Tuning an antibody Fv against an SCP2 domain-containing protein

A tryptophan on a β-strand marks the site on this target, an SCP2 domain-containing protein from Pseudomonadota. Beside it runs a helix that mixes hydrophobic and charged side chains.

Target sequence: MLPNDVFRDRLERTLIDLEAWAKATADCAEIGIAASERYWRMVVVPNADLACPFELMIKSDQKFGLKLAAETYDDRPIERLDLFPALVRAIEAGRVDKIEIFNAMTDALVGVAMRVELAPGWDWIGDRRIAPPTPAEERRTRRFLPYRR

Starting Fv: VH: DVQLQESGPSLVKPSQTLSLTCSVTGDSPSKNLWSWIRKFPGNRLEYMGYVDPNGDEYYNPSLKSRISITRDTSKNQYYLDLNSVTTEDTATYYCANLENNYWGQGTLVTVSA VL: DIVLTQSPATLSVTPGNSVSLSCRASQSVFNFLHWYQQKSHESPRLLIKALYERVSGIPSRFSGSGSGTDFTLSINSVETEDFGMYFCQQSFFGPSTFGGGTKLEIK

Structure prediction before any mutation:
């Protein structure tokens, strides 16, 4: 965890990049940015059907939240600030997979994962388990569309 | 149209708790913060804190041991409690939704023996 | 805490002239610097949010500029309705603070 003044200084550089991305993307998405004493938050709703909407919250306690479509991941530690520019560019490009995990015997949904391909060899993965893992699991993957065609 | 109105006592004795109510009418924006701000004699403004629609609170550290901001969503009301007041707490108190420019008219509270 | 220093404390101007009001922060506040106006016996009102975004209904003669630590509110061709107090406020992580204000008065 960085000293607050160092974190604030480095975050400013990241926020410049994110707000420039938002300005450049406003022709294909509806974007709202809000800030308070405790957070900076961006909500992005693409114009294109089947592209991935998302919400990014960066908090003053050096944690972040991410909502990707219907999946929410709260209070994640910030390990590297260049994650956020990479995330928004990957999502805009449609490099987001939703992975549903089923029990092959019962056809019950047992987990959901979201994968964002940030760069070659660098993925961000969030997951949520609904039931304990079983030996017979089947995966069904859906890839989101890019914001532009 | 959104309207805010502060209500409460105009005179409070030292060491007592100052309690104010902000009543909100009309269609208010979702996701917004409801803030308390005070203006001292001499035109100095101080940001006191906020509560959000989910009940999450923020307090200015200079007031944190003495301040509470709460809400009643069924009445669309927001409350300020400031404990252990002194004459230095004499000010005009405003409730506000700053981003959308909704302000109460302000209520002067005098702290005097 | 981040201290906002406004200058000048008082600015006398003849209607029709243009003015600039200064706000200086003790630390960088990125672009989360806001400008308010308060006329006598009225509630404050937000003029400019996030450095340069005029709030709906605010005349185009008001504009904000600056970066990081040095910020300016400009009023082109001051009108008689513009006289009053002007405050800057910052809200960049941590306690929000206000400047001490600039009084804009008729010369």
């Amino acid at each position: 965890m960085l000293p607050n003044d160092v974190f604030r200084d480095r975050l400013e550089r990241t926020l410049i990049d994110l707000e420039a991305w938002a300005k450049a993307t406003a022709d294909c998405a509806e974007i709202g940015i809000a800030a308070s004493e405790r957070y900076w938050r961006m909500v992005v709703v693409p114009n294109a059907d089947l592209a991935c909407p998302f919400e990014l919250m960066i908090k003053s306690d050096q944690k972040f939240g991410l909502k990707l479509a219907a999946e929410t991941y709260d209070d994640r530690p910030i390990e590297r600030l260049d994650l956020f520019p990479a995330l928004v560019r990957a999502i805009e490009a449609g490099r987001v997979d939703k992975i549903e995990i089923f029990n092959a015997m019962t056809d019950a949904l047992v987990g959901v994962a979201m994968r964002v391909e940030l760069a070659p060899g660098w993925d961000w993965i969030g997951d949520r388990r609904i039931a304990p893992p079983t030996p017979a699991e089947e995966r069904r993957t859906r890839r989101f569309l890019p914001y532009r065609r | 149209d959104v309207q805010l109105q502060e209500s409460g006592p105009s005179l409070v004795k030292p060491s007592q708790t100052l309690s104010l109510t902000c009543s909100v009418t009309g269609d208010s924006p979702s996701k917004n913060l409801w803030s308390w701000i005070r203006k001292f004699p001499g035109n100095r403004l101080e940001y006191m804190g906020y509560v959000d629609p989910n009940g999450d609170e923020y307090y200015n550290p200079s007031l944190k041991s003495r301040i509470s901001i709460t809400r009643d969503t069924s009445k669309n009301q927001y409350y300020l409690d400031l404990n252990s007041v002194t004459t230095e707490d004499t000010a005009t108190y405003y409730c506000a939704n700053l981003e959308n420019n909704y302000w109460g008219q302000g209520t002067l509270v005098t702290v005097s023996a | 805490d981040i201290v906002l220093t406004q200058s000048p404390a008082t600015l006398s101007v003849t209607p029709g002239n243009s003015v600039s009001l200064s706000c200086r922060a003790s630390q960088s506040v990125f672009n989360f610097l806001h400008w308010y106006q308060q006329k006598s016996h009225e509630s404050p009102r937000l003029l400019i949010k996030a450095l340069y975004e005029r709030v709906s209904g605010i005349p185009s003669r008001f504009s904000g500029s600056g970066s990081g630590t040095d910020f300016t509110l400009s009023i082109n061709s001051v009108e008689t309705e513009d006289f009053g107090m002007y405050f800057c406020q910052q809200s960049f992580f941590g306690p929000s603070t206000f400047g001490g204000g600039t009084k804009l008065e008729i010369k």

All structures and outcomes here are computed, reflecting how a predictive model judges each interface, and none is measured. Numbering runs sequentially along each chain and follows no antibody scheme. Binder residues are labelled VH or VL.

In the starting model, VL Gln27, Ser28 and Asn31 hydrogen-bond to target Arg8, Glu12 and Glu19 along the helix. VL Phe30, Phe32, Phe92 and Phe93 lie against the helix and strands, while VH meets the turn from target Ser36 to Arg38. This design is the first running best.

Mutant 1. VL p.Phe93Asn comes out far behind in the prediction. The original CDR-L3 ring sits between helix and strands, touching target Phe7, Leu11, Arg38, Tyr39, Trp40, Lys59 and Ser60. The mutant cannot be placed reliably, but a small polar amide is probably a poor substitute in such hydrophobic surroundings.

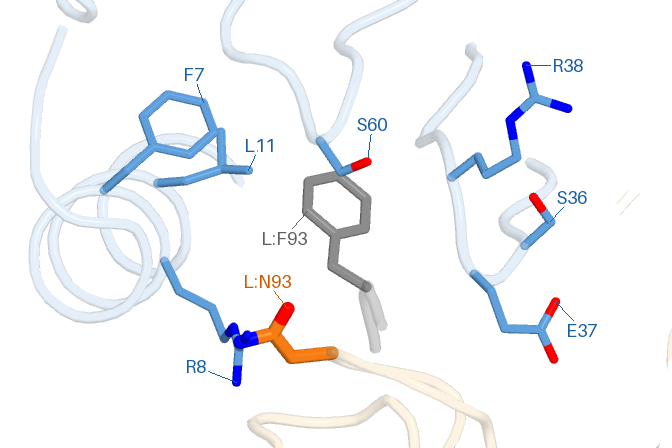
VL p.Phe93Asn is overlaid on the earlier pose, with the old side chain gray, the new one orange and target residues including Phe7 and Leu11 blue. These views use one predicted model apiece and draw its polar contacts as dashes; a bond that most other predictions lack is treated as absent in the text.

Mutant 2. VH p.Leu33Arg is expected to reduce affinity sharply. The CDR-H1 leucine only grazes target Ser36 and Tyr39, and no dependable pose emerges with arginine. Those faint contacts do not explain so large a loss.

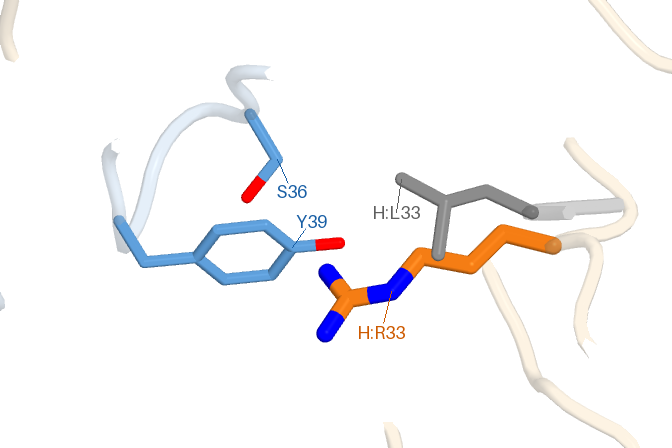
VH p.Leu33Arg is overlaid beside target Ser36 and Tyr39.

Mutant 3. VL p.Ser28Asp is expected to hurt badly. The CDR-L1 serine hydrogen-bonds to target Glu12. The mutant's placement is uncertain, but aspartate would replace a hydrogen-bond donor with a negative charge beside a glutamate, which suggests repulsion.

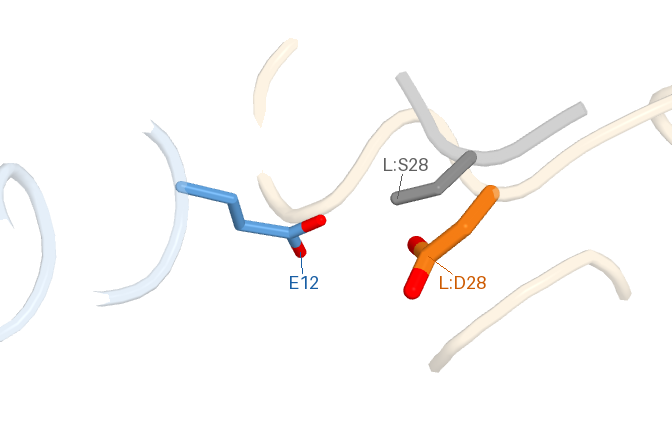
VL p.Ser28Asp is overlaid next to target Glu12.

Mutant 4. Together, VH p.Tyr50His and VL p.Phe93Tyr fall far behind in the prediction. VH Tyr50, in CDR-H2, rests on target Ser36 and hydrogen-bonds to it. Histidine may not reach as far, and tyrosine at VL 93 may bury a hydroxyl among hydrophobic groups. With both changed and no trustworthy pose, neither can be singled out.

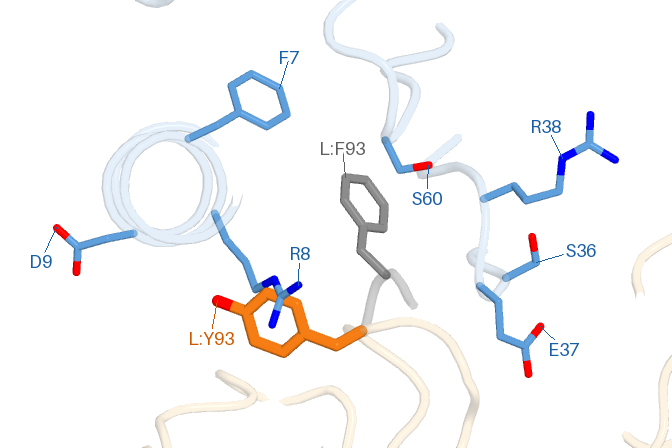
VL p.Phe93Tyr is overlaid near target Phe7, Arg8 and Ser60.

Mutant 5. With VH p.Leu33Tyr, predicted affinity drops steeply. Leucine's light touch on target Ser36 and Tyr39 gives way to a complex the model cannot settle. Both larger residues tried here fare poorly in the starting design, so crowding is possible, though the contacts do not show it.

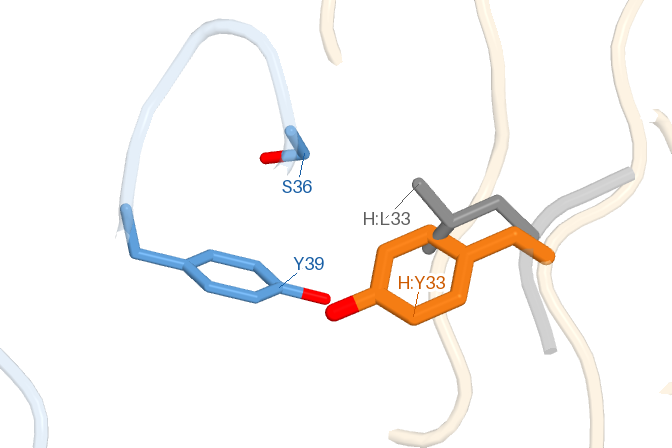
VH p.Leu33Tyr is overlaid beside target Ser36 and Tyr39.

Mutant 6. Pairing VL p.Phe30Met with VL p.Phe93Leu is expected to hurt greatly. VL Phe30, in CDR-L1, spans target Glu12, Leu15, Ile16 and Glu19, while VL Phe93 fills the space between helix and strands. Both replacements are hydrophobic, yet no convincing pose results, so ring shape or size probably matters at one or both positions.

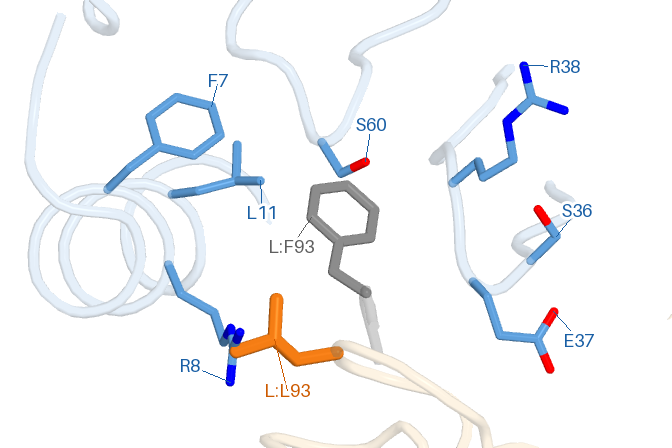
VL p.Phe93Leu is overlaid near target Phe7, Arg8 and Leu11.

Mutant 7. Pairing VL p.Asn31Arg with VL p.Ser91Asn is expected to enhance affinity greatly. In CDR-L1, the hydrogen bond to target Glu19 becomes a salt bridge, with arginine lying against the glutamate. In CDR-L3, asparagine rests on target Ser36 and Glu37, which serine hardly reaches. VL Phe92 also gains contact with target Leu15, and VL Phe93 with target Ile58. Charge pairing and a closer fit may both contribute, but their shares are unknown. Both mutations enter the running best.

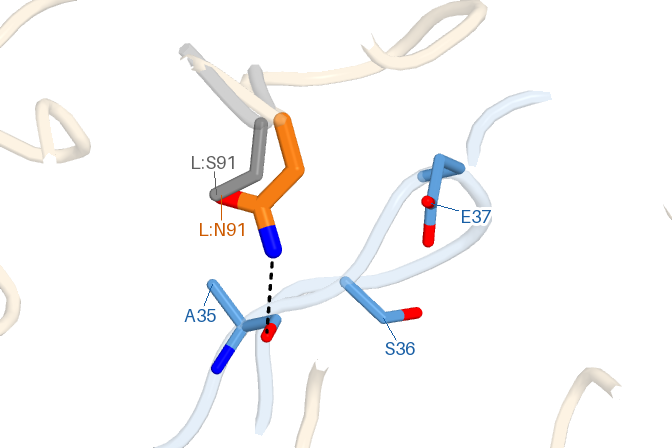
VL p.Ser91Asn is shown with target Ala35, Ser36 and Glu37.

Mutant 8. On this new background, VL p.Ser28Asp comes out far behind in the prediction. The serine now makes a backbone hydrogen bond to target Arg8 as well as its bond to Glu12. Aspartate again leaves the pose unresolved, consistent with a charge conflict that gains elsewhere cannot offset.

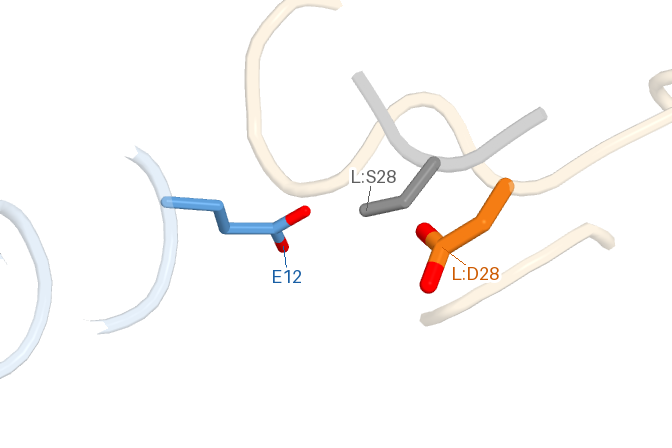
VL p.Ser28Asp is overlaid on the earlier pose beside target Glu12.

Mutant 9. VL p.Phe30Ala combined with VL p.Phe93Ala is expected to reduce affinity severely. Methyl groups replace both the ring covering target Leu15 and Ile16 and the ring among target Phe7, Leu11, Trp40 and Ile58. No reliable complex is modelled. Lost hydrophobic burial is the likely cause, though the two effects cannot be separated.

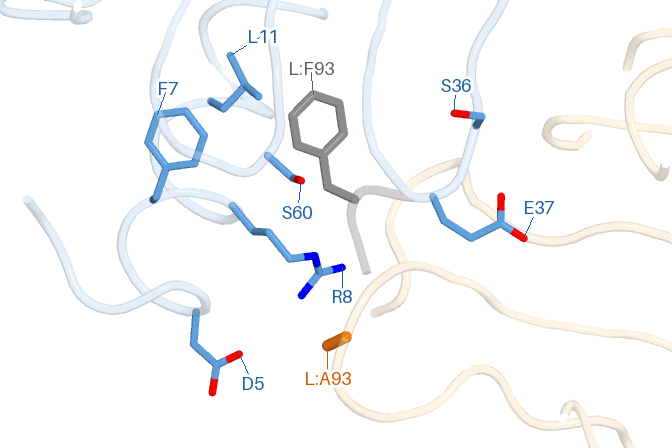
VL p.Phe93Ala is overlaid near target Phe7, Arg8 and Leu11.

Mutant 10. VH p.Tyr50Ile comes out about level in the prediction. In the current running best, the tyrosine leans on target Arg38, and isoleucine does the same. VL Asn91 adds a backbone-to-backbone hydrogen bond with target Glu37, without evident benefit. An aromatic ring seems dispensable here, but the mutation is not carried forward.

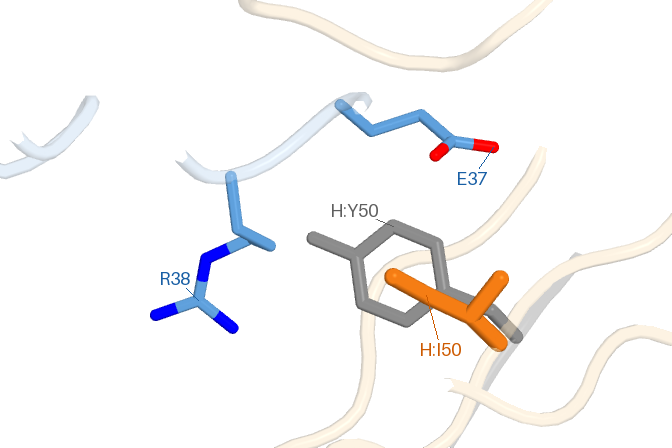
VH p.Tyr50Ile is shown with target Glu37 and Arg38.

Mutant 11. VL p.Phe32Leu leaves predicted affinity essentially unchanged. This CDR-L1 position keeps its contact with target Ala35 but no longer reaches Trp40. The backbone bond from VL Ser28 to target Arg8 also goes, as does the contact between VL Ser96 and target Glu37. These interactions apparently contribute little. The running best retains phenylalanine.

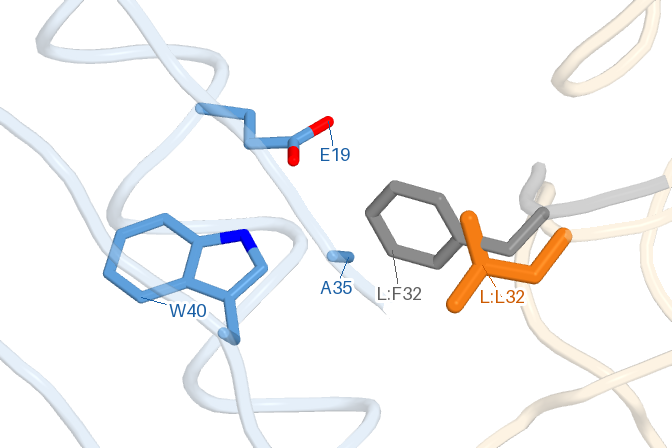
VL p.Phe32Leu is shown with target Glu19, Ala35 and Trp40.

Mutant 12. VH p.Leu33Arg, now alongside VL Arg31 and Asn91, comes out ahead in the prediction. Leucine here touches target Glu37, whereas arginine hydrogen-bonds to target Tyr39, and VH Asp56 gains contact with target Arg38. The same mutation fares very poorly in mutant 2, so the VL changes may settle the interface in a way that lets the long side chain find a partner. It joins the running best, showing why a rejected mutation can deserve another try once its surroundings change.

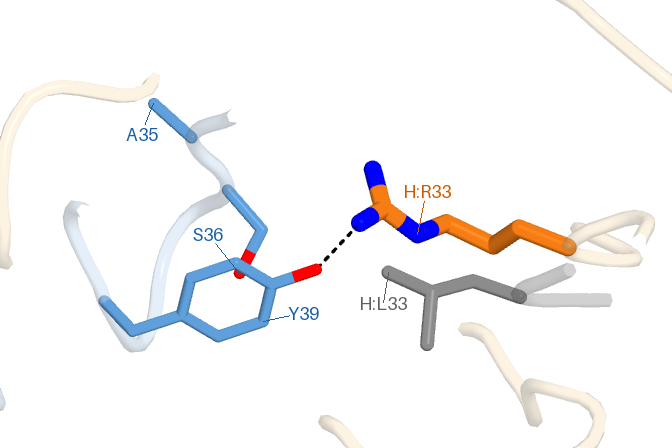
VH p.Leu33Arg is shown with target Ala35, Ser36 and Tyr39, the old binder overlaid on the new pose.

Mutant 13. VL p.Phe30Ile is expected to reduce affinity. Isoleucine still touches target Glu12 and Leu15 but loses Ile16 and Glu19, suggesting that a shorter, branched side chain covers too little of the helix. VH Asp56 also parts from target Arg38, and VL Phe92 from target Glu12. A new hydrogen bond from VH Arg33 to the backbone of target Ala35 does not compensate.

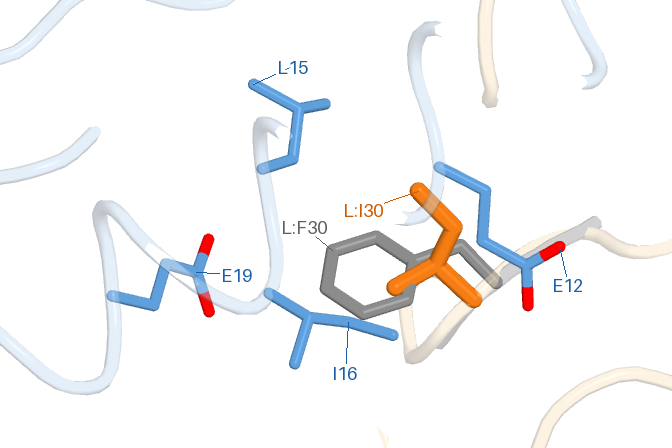
VL p.Phe30Ile is shown with target Glu12, Leu15, Ile16 and Glu19.

Mutant 14. VH p.Asn100Asp with VL p.Ser28Asn lands far behind in the prediction. VH 100, in CDR-H3, has no consistent target contact before or after. VL Asn28 touches target Glu12 without serine's hydrogen bond. VH Arg33 trades its bond to target Tyr39 for a salt bridge with Glu37, framework VH Tyr47 leaves that glutamate, and VH Tyr50 loses its bond to target Ser36. Either mutation could drive this rearrangement.

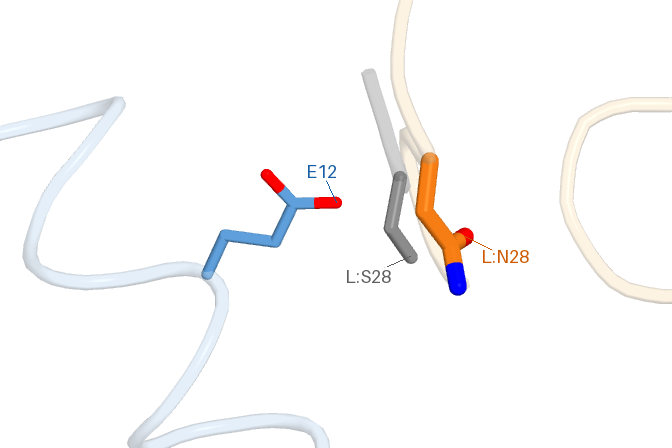
VL p.Ser28Asn is shown with target Glu12, the old binder overlaid on the new pose.

Mutant 15. On its own, VL p.Ser28Asn is expected to hurt severely. Asparagine keeps a hydrogen bond to target Glu12 and also presses against it. VL Phe32 reaches target Ala34, and VL Asn91 and Phe93 gain backbone bonds to target Glu37 and Ser36. However, VH Arg33 loses its bond to target Tyr39, and VH Tyr50 leaves target Ser36. The larger side chain may shift the whole Fv. Because neutral asparagine suffers as aspartate does, size probably matters here beyond any charge conflict.

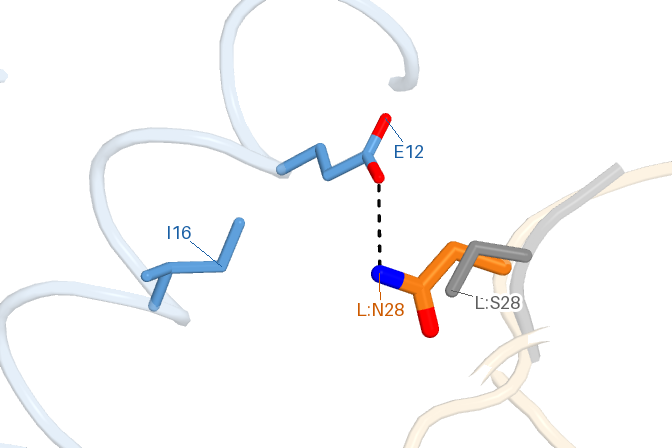
VL p.Ser28Asn is shown with target Glu12 and Ile16, the old binder overlaid on the new pose.

The overall best is mutant 12, carrying VH p.Leu33Arg, VL p.Asn31Arg and VL p.Ser91Asn. It comes out far ahead of the start in the prediction, with an interface modelled at moderate confidence.

Final Fv: VH: DVQLQESGPSLVKPSQTLSLTCSVTGDSPSKNRWSWIRKFPGNRLEYMGYVDPNGDEYYNPSLKSRISITRDTSKNQYYLDLNSVTTEDTATYYCANLENNYWGQGTLVTVSA VL: DIVLTQSPATLSVTPGNSVSLSCRASQSVFRFLHWYQQKSHESPRLLIKALYERVSGIPSRFSGSGSGTDFTLSINSVETEDFGMYFCQQNFFGPSTFGGGTKLEIK

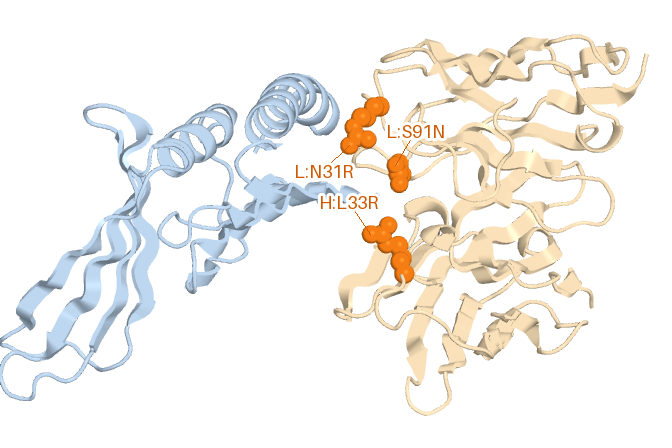
The final complex shows the target in pale blue, the binder in pale orange and the mutated side chains as orange spheres.

Against this target, the predictions favor phenylalanine at VL 93, wedged between helix and strands beside target Trp40, and another at VL 30, spread along the helix. They favor a small hydrogen-bonding serine at VL 28, facing target Glu12. Arginine at VL 31, opposite target Glu19, and asparagine at VL 91, against target Glu37, are favored as a pair. With that pair present, arginine at VH 33 is expected to help, probably by reaching target Tyr39. VH 50 and VL 32 are more forgiving, accepting isoleucine and leucine respectively. The changes to avoid are aspartate or asparagine at VL 28, smaller side chains in place of the rings at VL 30 and 93, and arginine or tyrosine at VH 33 without the supporting VL pair.